Substitutions in a minibinder against ribosome-recycling factor

The target is ribosome-recycling factor from Oceanobacillus iheyensis.

Target sequence: MSASELKEMEQKMEQAVQALSKNLASVRAGRANPSILDSVFVDYYGASTPLNQLASVGAPEARLLTITPYDKSAIGDIEKAIQKADLGLSPSSDGNIIRINIPALTQERRKDLVKVVGKYSEEAKVQIRNIRRDTNDQLKKMEKNGDLTEDDLRGFQDDVQTSTNDYINKIDQLAKNKENEIMEV

Starting binder: PSEVEERNAADQFVVQQLLQLVRQTRRQRAENGDDDEAAERMISYRMALAASIIAEMIRRERAERRAQ

Folding the sequences together gives this model.
């Protein structure tokens, strides 16, 4: 039934928005956040171990990360793992705590990242519009086959357009929020 | 730290972000078997931006050496 086609469309559109949100989370604004280190795995006694199981990670200042190993003997392995993660970060230690300064981004680099956000946003909107087109094509086939009346088709096409506009607005909001985050610090 | 050192640290951080985004996109395409022209355009844009930033870092370092 056409209600299931609209539900399928909205599921696909929601997936596109969730993919955008995930991609935007990967664009980092230069503020210290322990989540920057979520991708770090340490070779600890021969086992690949997530950093957060071996250390407490804090952000005591806006551009400072601190890593306090539970086992001080792991400090060298932890430093090595951070460097291997290729995050563009330079850890330093005093033998007890590892400190990472997050570089202050120039305005030019912030604008470059805002452009990356814009490209993600436009790509998500293209996905939304493609889903709209595919759904409308399916509805037209159903009307042609006799599964929908002409009035049913028009009503469902209105619903498709309403959902499309709603999801494009969600995309604009996500992108704007990320752009503000990038430019703020 | 010198102004050049501060600029290079920020530039290196951004370069590594762009390269990680490229790696993420490549992994997802390989896992899903998707051959998406939009993904290729996004990879190309990020690689070109990273290369431009790297070139700026090199020029900045060369200019500093000549001035000293």
């Amino acid at each position: 039934m056409s209600a299931s086609e609209l539900k399928e469309m909205e599921q696909k559109m929601e997936q596109a928005v969730q993919a955008l949100s995930k991609n935007l989370a990967s664009v980092r604004a230069g503020r210290a956040n322990p989540s920057i280190l979520d991708s770090v795995f340490v070779d600890y006694y021969g086992a690949s171990t997530p950093l957060n199981q071996l250390a407490s990670v804090g952000a005591p200042e806006a551009r400072l990360l601190t890593i306090t190993p539970y086992d001080k003997s792991a400090i060298g392995d932890i430093e090595k793992a951070i460097q291997k993660a290729d995050l563009g970060l330079s850890p330093s230690s005093d033998g007890n705590i590892i400190r990472i300064n997050i570089p202050a981004l120039t305005q030019e680099r912030r604008k470059d990242l805002v452009k990356v956000v814009g490209k993600y946003s436009e790509e998500a909107k293209v996905q939304i519009r493609n889903i709209r087109r595919d759904t409308n094509d399916q509805l037209k086939k159903m009307e042609k086959n006799g599964d929908l009346t002409e009035d049913d088709l028009r009503g469902f096409q209105d619903d498709v357009q309403t959902s499309t506009n709603d999801y494009i607005n969600k995309i604009d909001q996500l992108a704007k929020n990320k752009e503000n985050e990038i430019m703020e610090v | 730290p010198s102004e050049v050192e501060e600029r290079n640290a920020a530039d290196q951080f951004v370069v590594q972000q762009l390269l990680q985004l490229v790696r993420q996109t490549r992994r997802q395409r390989a896992e899903n078997g998707d051959d998406d022209e939009a993904a290729e355009r996004m990879i190309s844009y990020r690689m070109a931006l990273a290369a431009s930033i790297i070139a700026e870092m090199i020029r900045r370092e060369r200019a500093e050496r000549r001035a000293q």

Nothing here was measured in the lab: every structure is computed, and every effect is judged from the predicted interface.

The first design combines Q12F and A38I. Binder Q12, in helix 1, grazes target G88, and A38, in helix 2, grazes target E123. With these substitutions, the binder appears in the model to bind about as tightly. F12 settles against G88, and I38 against target E123 and V126. These contacts seem too peripheral to matter, and the starting binder remains the parent.

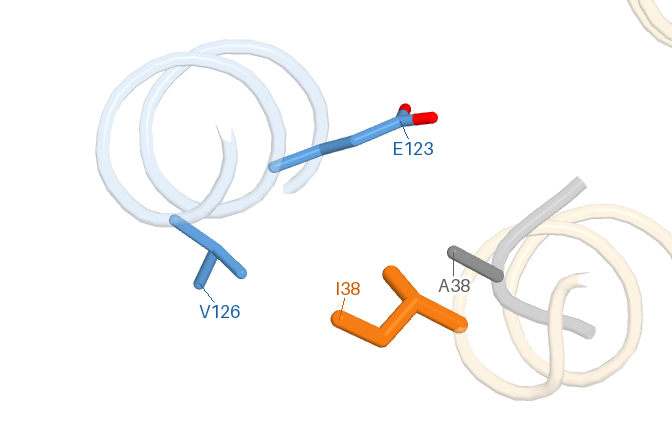
A38I beside target E123 and V126, with the old side chain gray, the new one orange and target residues blue. Here and below, any dashes link polar atoms that lie close in one sampled model; only those that persist from model to model count as bonds in the text.

Next come Q17R and I53L. Binder Q17, in helix 1, lies against target R28 and hydrogen-bonds to its backbone, while I53, in helix 2, rests on target R109. In silico, the pair should lower affinity sharply. The model cannot place this binder reliably, so there are no new contacts to read. Both helices are altered, either change could be responsible, and neither is kept.

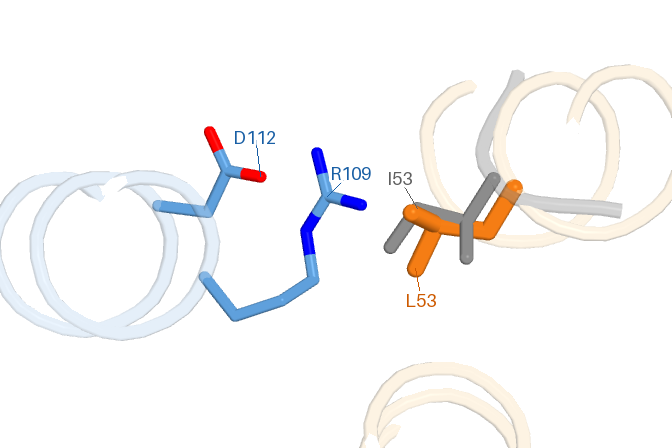
I53L overlaid on the parent's pose, with target R109 and D112.

Q17I and Q20K replace glutamines that hydrogen-bond to the target backbone, Q17 at R28 and Q20 at A85 and D86. If we introduce them, the prediction is much looser binding, and the parent stays. No dependable pose emerges. Isoleucine has no polar group and lysine cannot accept a hydrogen bond, so losing both amides together may leave helix 1 poorly anchored.

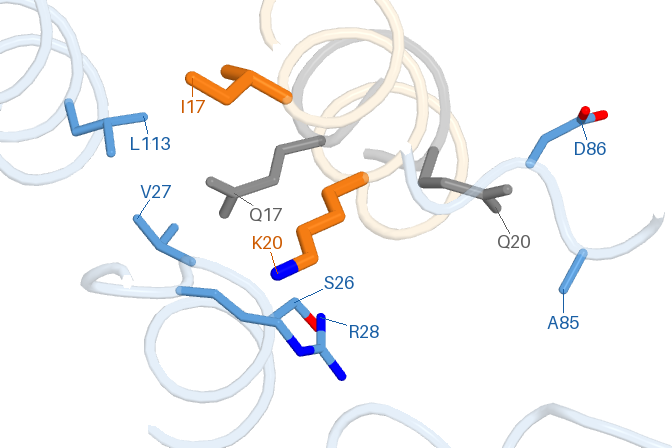
Q17I and Q20K overlaid on the parent's pose, near target R28, A85 and D86.

The next design carries Q16R and E56N. Binder Q16 lies along the target loop D86, L87 and G88; E56 forms a salt bridge with target R109 but sits near the like-charged E108. With both, the binder is predicted to bind less tightly. R16 and binder R23 gain salt bridges to D86, but R16 leaves L87 and N56 only brushes E108. Binder Q24 also loses its hydrogen bond to target S26. The new charge pairs apparently do not repay these losses, and the design is dropped.

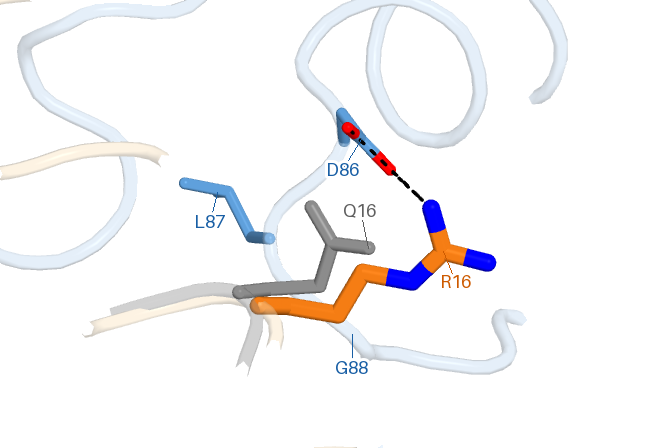
Q16R with target D86, L87 and G88.

N8L and D11S lie early in helix 1, where N8 has no consistent target contact and D11 forms a salt bridge with target R109. In silico, they should raise affinity, and this design becomes the parent. L8 still has no steady partner, and S11 merely skims R109. Farther along, binder V14, L18 and L21 gain contacts with target L113, V116 and N23, respectively, while V14 leaves L105 and L21 leaves S26. Leucine favors helices more than asparagine does, so it may steady helix 1, but the two effects cannot be separated.

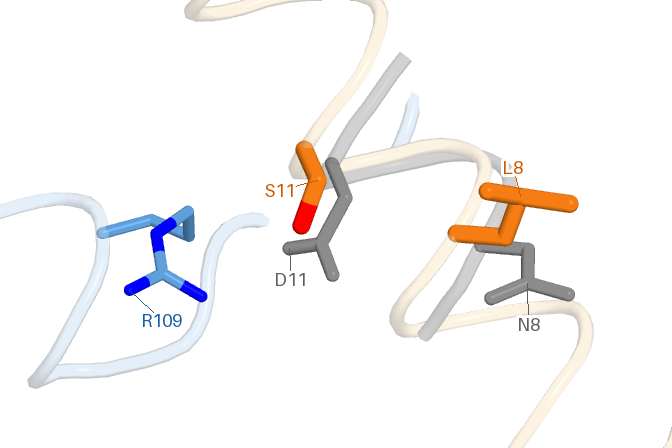
D11S and N8L, with target R109.

Now take A10Y and R23K. Binder A10 sits against target L105, and binder R23 just reaches target A85 and D86. If we introduce these, we expect far looser binding, and the model finds no convincing arrangement. R23K is conservative and alters a marginal contact, so the likelier cause is a rigid ring that fits badly where a methyl group sat. The parent is retained.

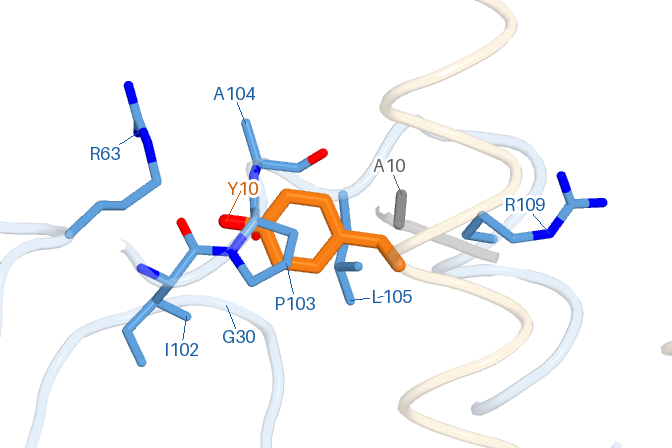
A10Y overlaid on the parent's pose, near target P103, L105 and R109.

A10E is paired with Y45F, again replacing the alanine on target L105, along with a helix 2 tyrosine lying on target K119 and E123. With this pair, predicted binding is about as tight, so the parent stands. E10 touches L105 and R109 and hydrogen-bonds to the side chain and backbone of target T106; F45 keeps only K119. Position 10 can evidently hold a longer, flexible side chain with polar partners. That gain may be offset as binder V14 and L18 lose target L113 and V116.

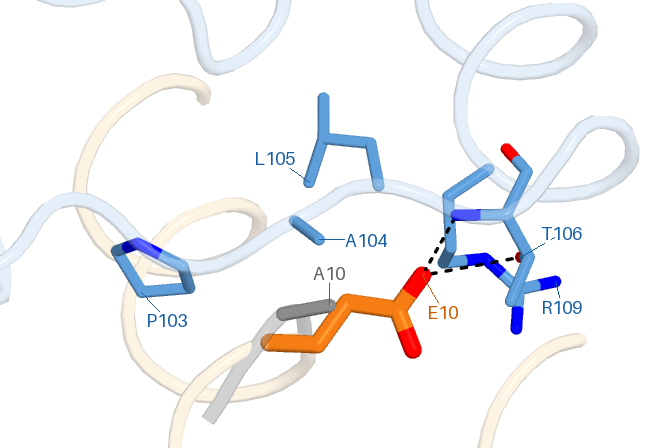
A10E with target L105, T106 and R109.

Then come A10L and I53Q. In this parent, A10 touches target L105, and I53 lies against target D112 and K115. In silico, the substitutions should lower affinity greatly, and they are discarded. The binder has no trustworthy placement. Leucine adds bulk without glutamate's hydrogen bonds, and glutamine makes a nonpolar contact polar; either could be the trouble.

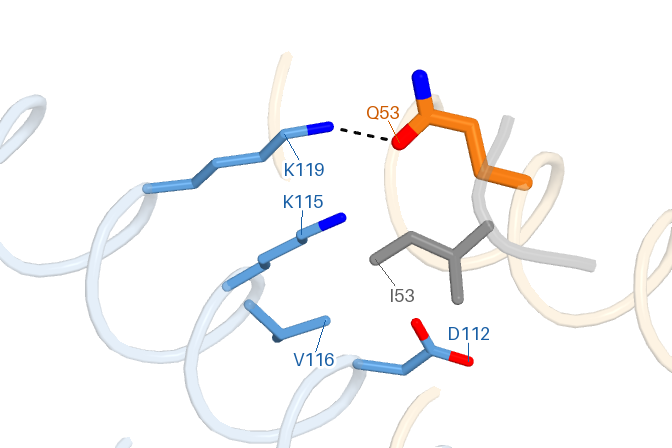
I53Q with target D112, K115, V116 and K119.

M57Q and R60G fall late in helix 2. Binder M57 leans on target R109, while R60, though close to that same positive charge, forms salt bridges with target E108 and D112. If we introduce both, computed binding is much looser. Q57 hardly reaches R109, and G60 has no stable contact. New interactions elsewhere, including binder R41 with target E123, do not compensate. Lost packing, lost salt bridges and glycine's tendency to loosen helices could all contribute. The parent is unchanged.

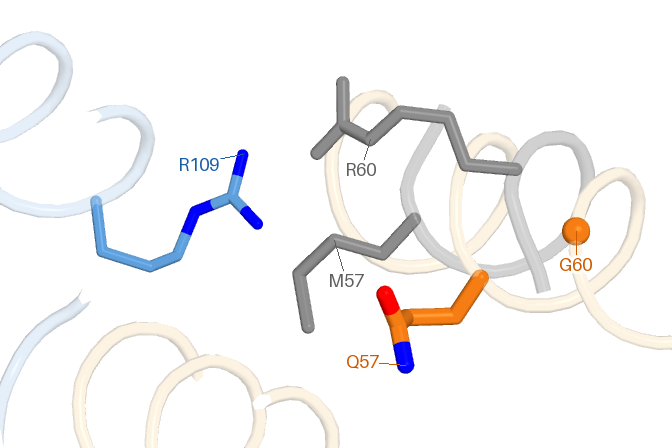
R60G and M57Q near target R109, with the old binder overlaid on the new pose.

The next design has A10V and R46L. A10 touches target L105; binder R46, in helix 2, lies on target Y120, hydrogen-bonds to N23 and forms a salt bridge with E123. With these changes, the binder is predicted to bind far less tightly, and no reliable pose is found. Valine branches close to the backbone and may crowd position 10, though the arginine's polar contacts are removed too. Neither is carried forward.

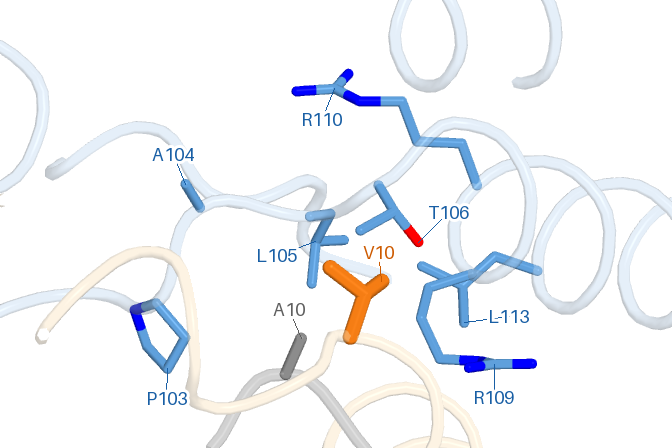
A10V overlaid on the parent's pose, near target L105, T106 and R109.

V14I is combined with Y45F. Binder V14 sits between target R109 and L113, and Y45 covers target K119 and E123. In silico, this should lower affinity, so we keep the parent. I14 adds target L105 to its contacts, but F45 leaves K119 and only grazes E123, while binder L18 and I53 lose target V116 and K115. Since Y45F was tolerated alongside A10E, the extra bulk at 14 may be shifting the helices, although neither substitution is tested alone.

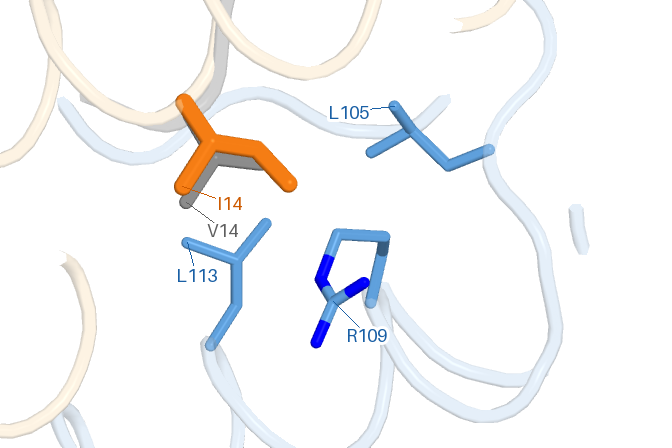
V14I with target L105, R109 and L113.

Next are S11D and R46L. Binder S11 skims target R109, and R46 engages target N23, Y120 and E123. If we introduce this pair, the model predicts tighter binding, and it becomes the parent. D11 restores the salt bridge to R109, and L46 makes a hydrophobic contact with target V116. Binder R41 takes over the bridge to E123, and L21 returns to target S26. Both new residues plausibly suit their partners, so they share the credit. The result also points toward A10V as the earlier difficulty, though position 11 differed there.

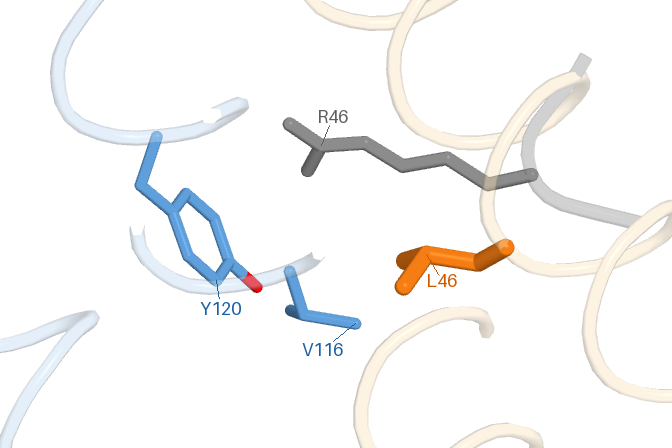
R46L with target V116 and Y120, with the old binder overlaid on the new pose.

Q17E and T25M change helix 1, where Q17 hydrogen-bonds to the backbone of target R28 and T25 lightly touches target Y120. With them, the binder is expected to bind much less tightly, and its placement is uncertain. Glutamate cannot donate a hydrogen bond and may put a charge in an unsuitable spot, or methionine may crowd Y120. The parent stays.

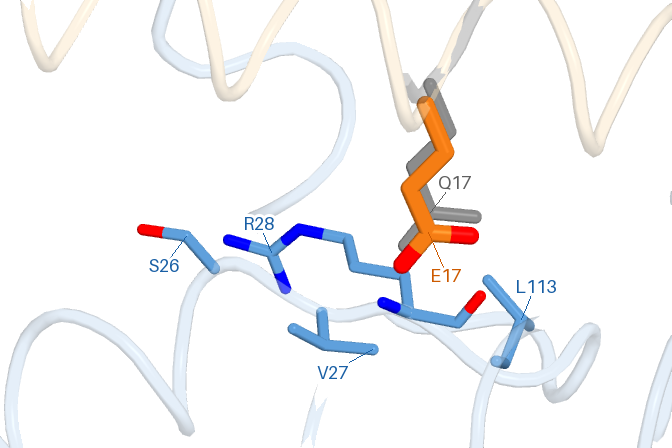
Q17E overlaid on the parent's pose, with target S26, V27, R28 and L113.

A38V and R62E lie toward opposite ends of helix 2. A38 grazes target E123, and R62 has no regular partner on the target. In silico, they should leave affinity about the same, and they are not adopted. V38 meets target E123 and Q127, E62 still makes no lasting contact, and binder A10 slips off target L105. As with isoleucine, extra contact at 38 seems to add little.

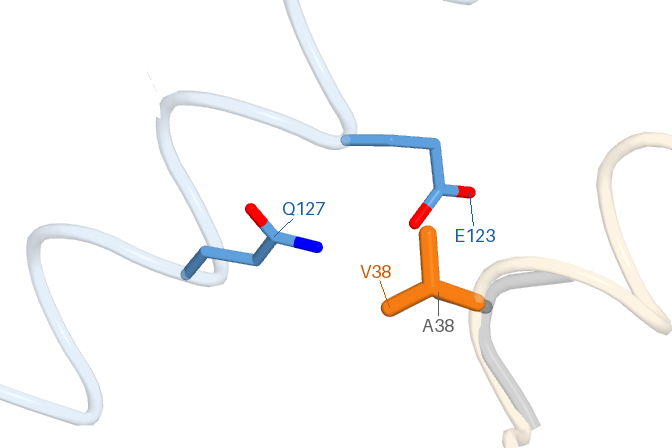
A38V with target E123 and Q127.

Q17L and L21R sit a helical turn apart, with Q17 bonded to the backbone of target R28 and L21 resting on target S26. If we introduce them, predicted binding holds roughly steady, leaving the parent in place. L17 lies against target V27 and R28, and R21 hydrogen-bonds to target N23, S26 and Y120. Binder Q24 loses its own bonds to N23 and S26, so this looks like an even exchange. The hydrogen bond from Q17 is dispensable in this setting.

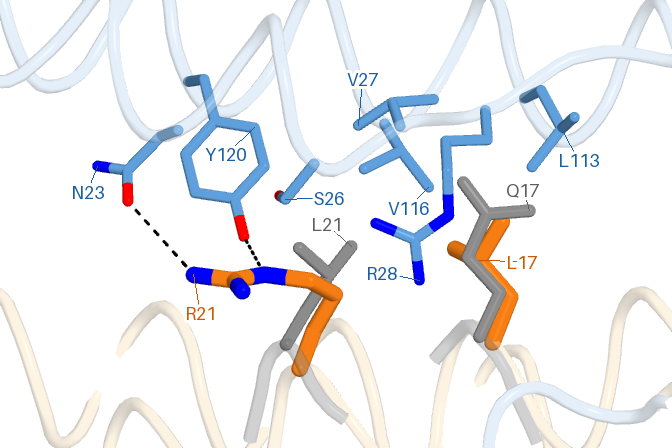
L21R and Q17L with target N23, S26, V27, R28 and Y120.

F13Y is combined with Q17R. Binder F13 nestles among target L89, P103 and L105, and Q17 bonds to the backbone of target R28. With both, the modelled binder holds about as tightly, and the parent is kept. Y13 preserves those hydrophobic contacts, adds target I36 and I102, and hydrogen-bonds to the backbone of A29. R17 turns to the backbone of target L87. Each finds a workable partner, which casts suspicion on I53L in the earlier Q17R design, although the background has changed.

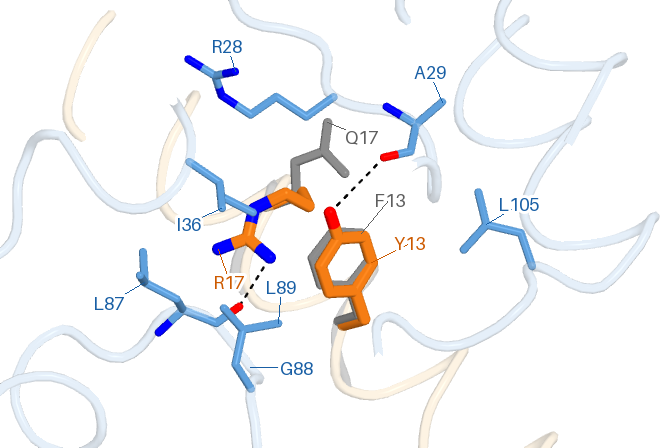
F13Y and Q17R with target R28, A29, I36, L87, L89 and L105.

The best design overall is the one made by S11D and R46L. Because D11 is restored, it differs from the start only by N8L and R46L, yet it is predicted to bind far better, with a confidently modelled interface.

Final binder: PSEVEERLAADQFVVQQLLQLVRQTRRQRAENGDDDEAAERMISYLMALAASIIAEMIRRERAERRAQ

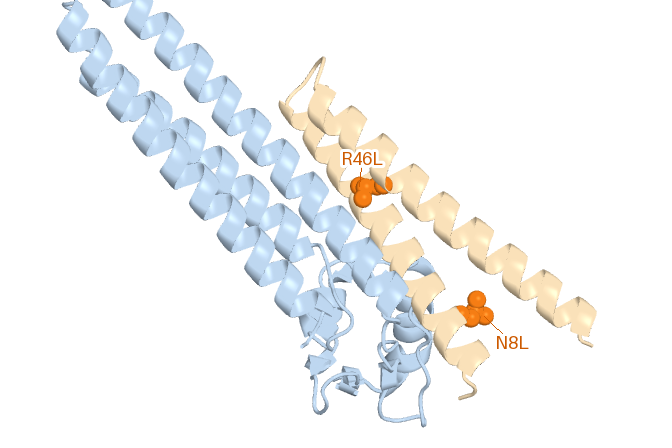
The final complex, with the target pale blue, the binder pale orange and side chains that differ from the start as orange spheres.

On helix 1, the predictions favor an aromatic residue at 13 against target L89, P103 and L105, with compact neighbors, A10 on L105 and V14 on R109. They favor glutamines at binder positions 16, 17, 20 and 24 along the target's D86 to G88 loop, A85 and the stretch from N23 to R28, although 17 accepts leucine or arginine in some combinations. Leucine at 8 accompanies the gains without a steady target contact.

On helix 2, they favor nonpolar surface from M42, Y45, L46, L49 and I53 along the target helix from R109 to Y120, notably leucine facing V116. Charges complete the interface: binder D11 and E56 pair with target R109, and binder R41 with target E123.

The predictions argue against hydrophobic bulk at binder position 10, replacing I53, removing Q17 and Q20 together, and giving up M57 and R60 together, while enlarging position 38 brings no clear benefit. Because the substitutions came in pairs, these preferences are inferences rather than isolated effects.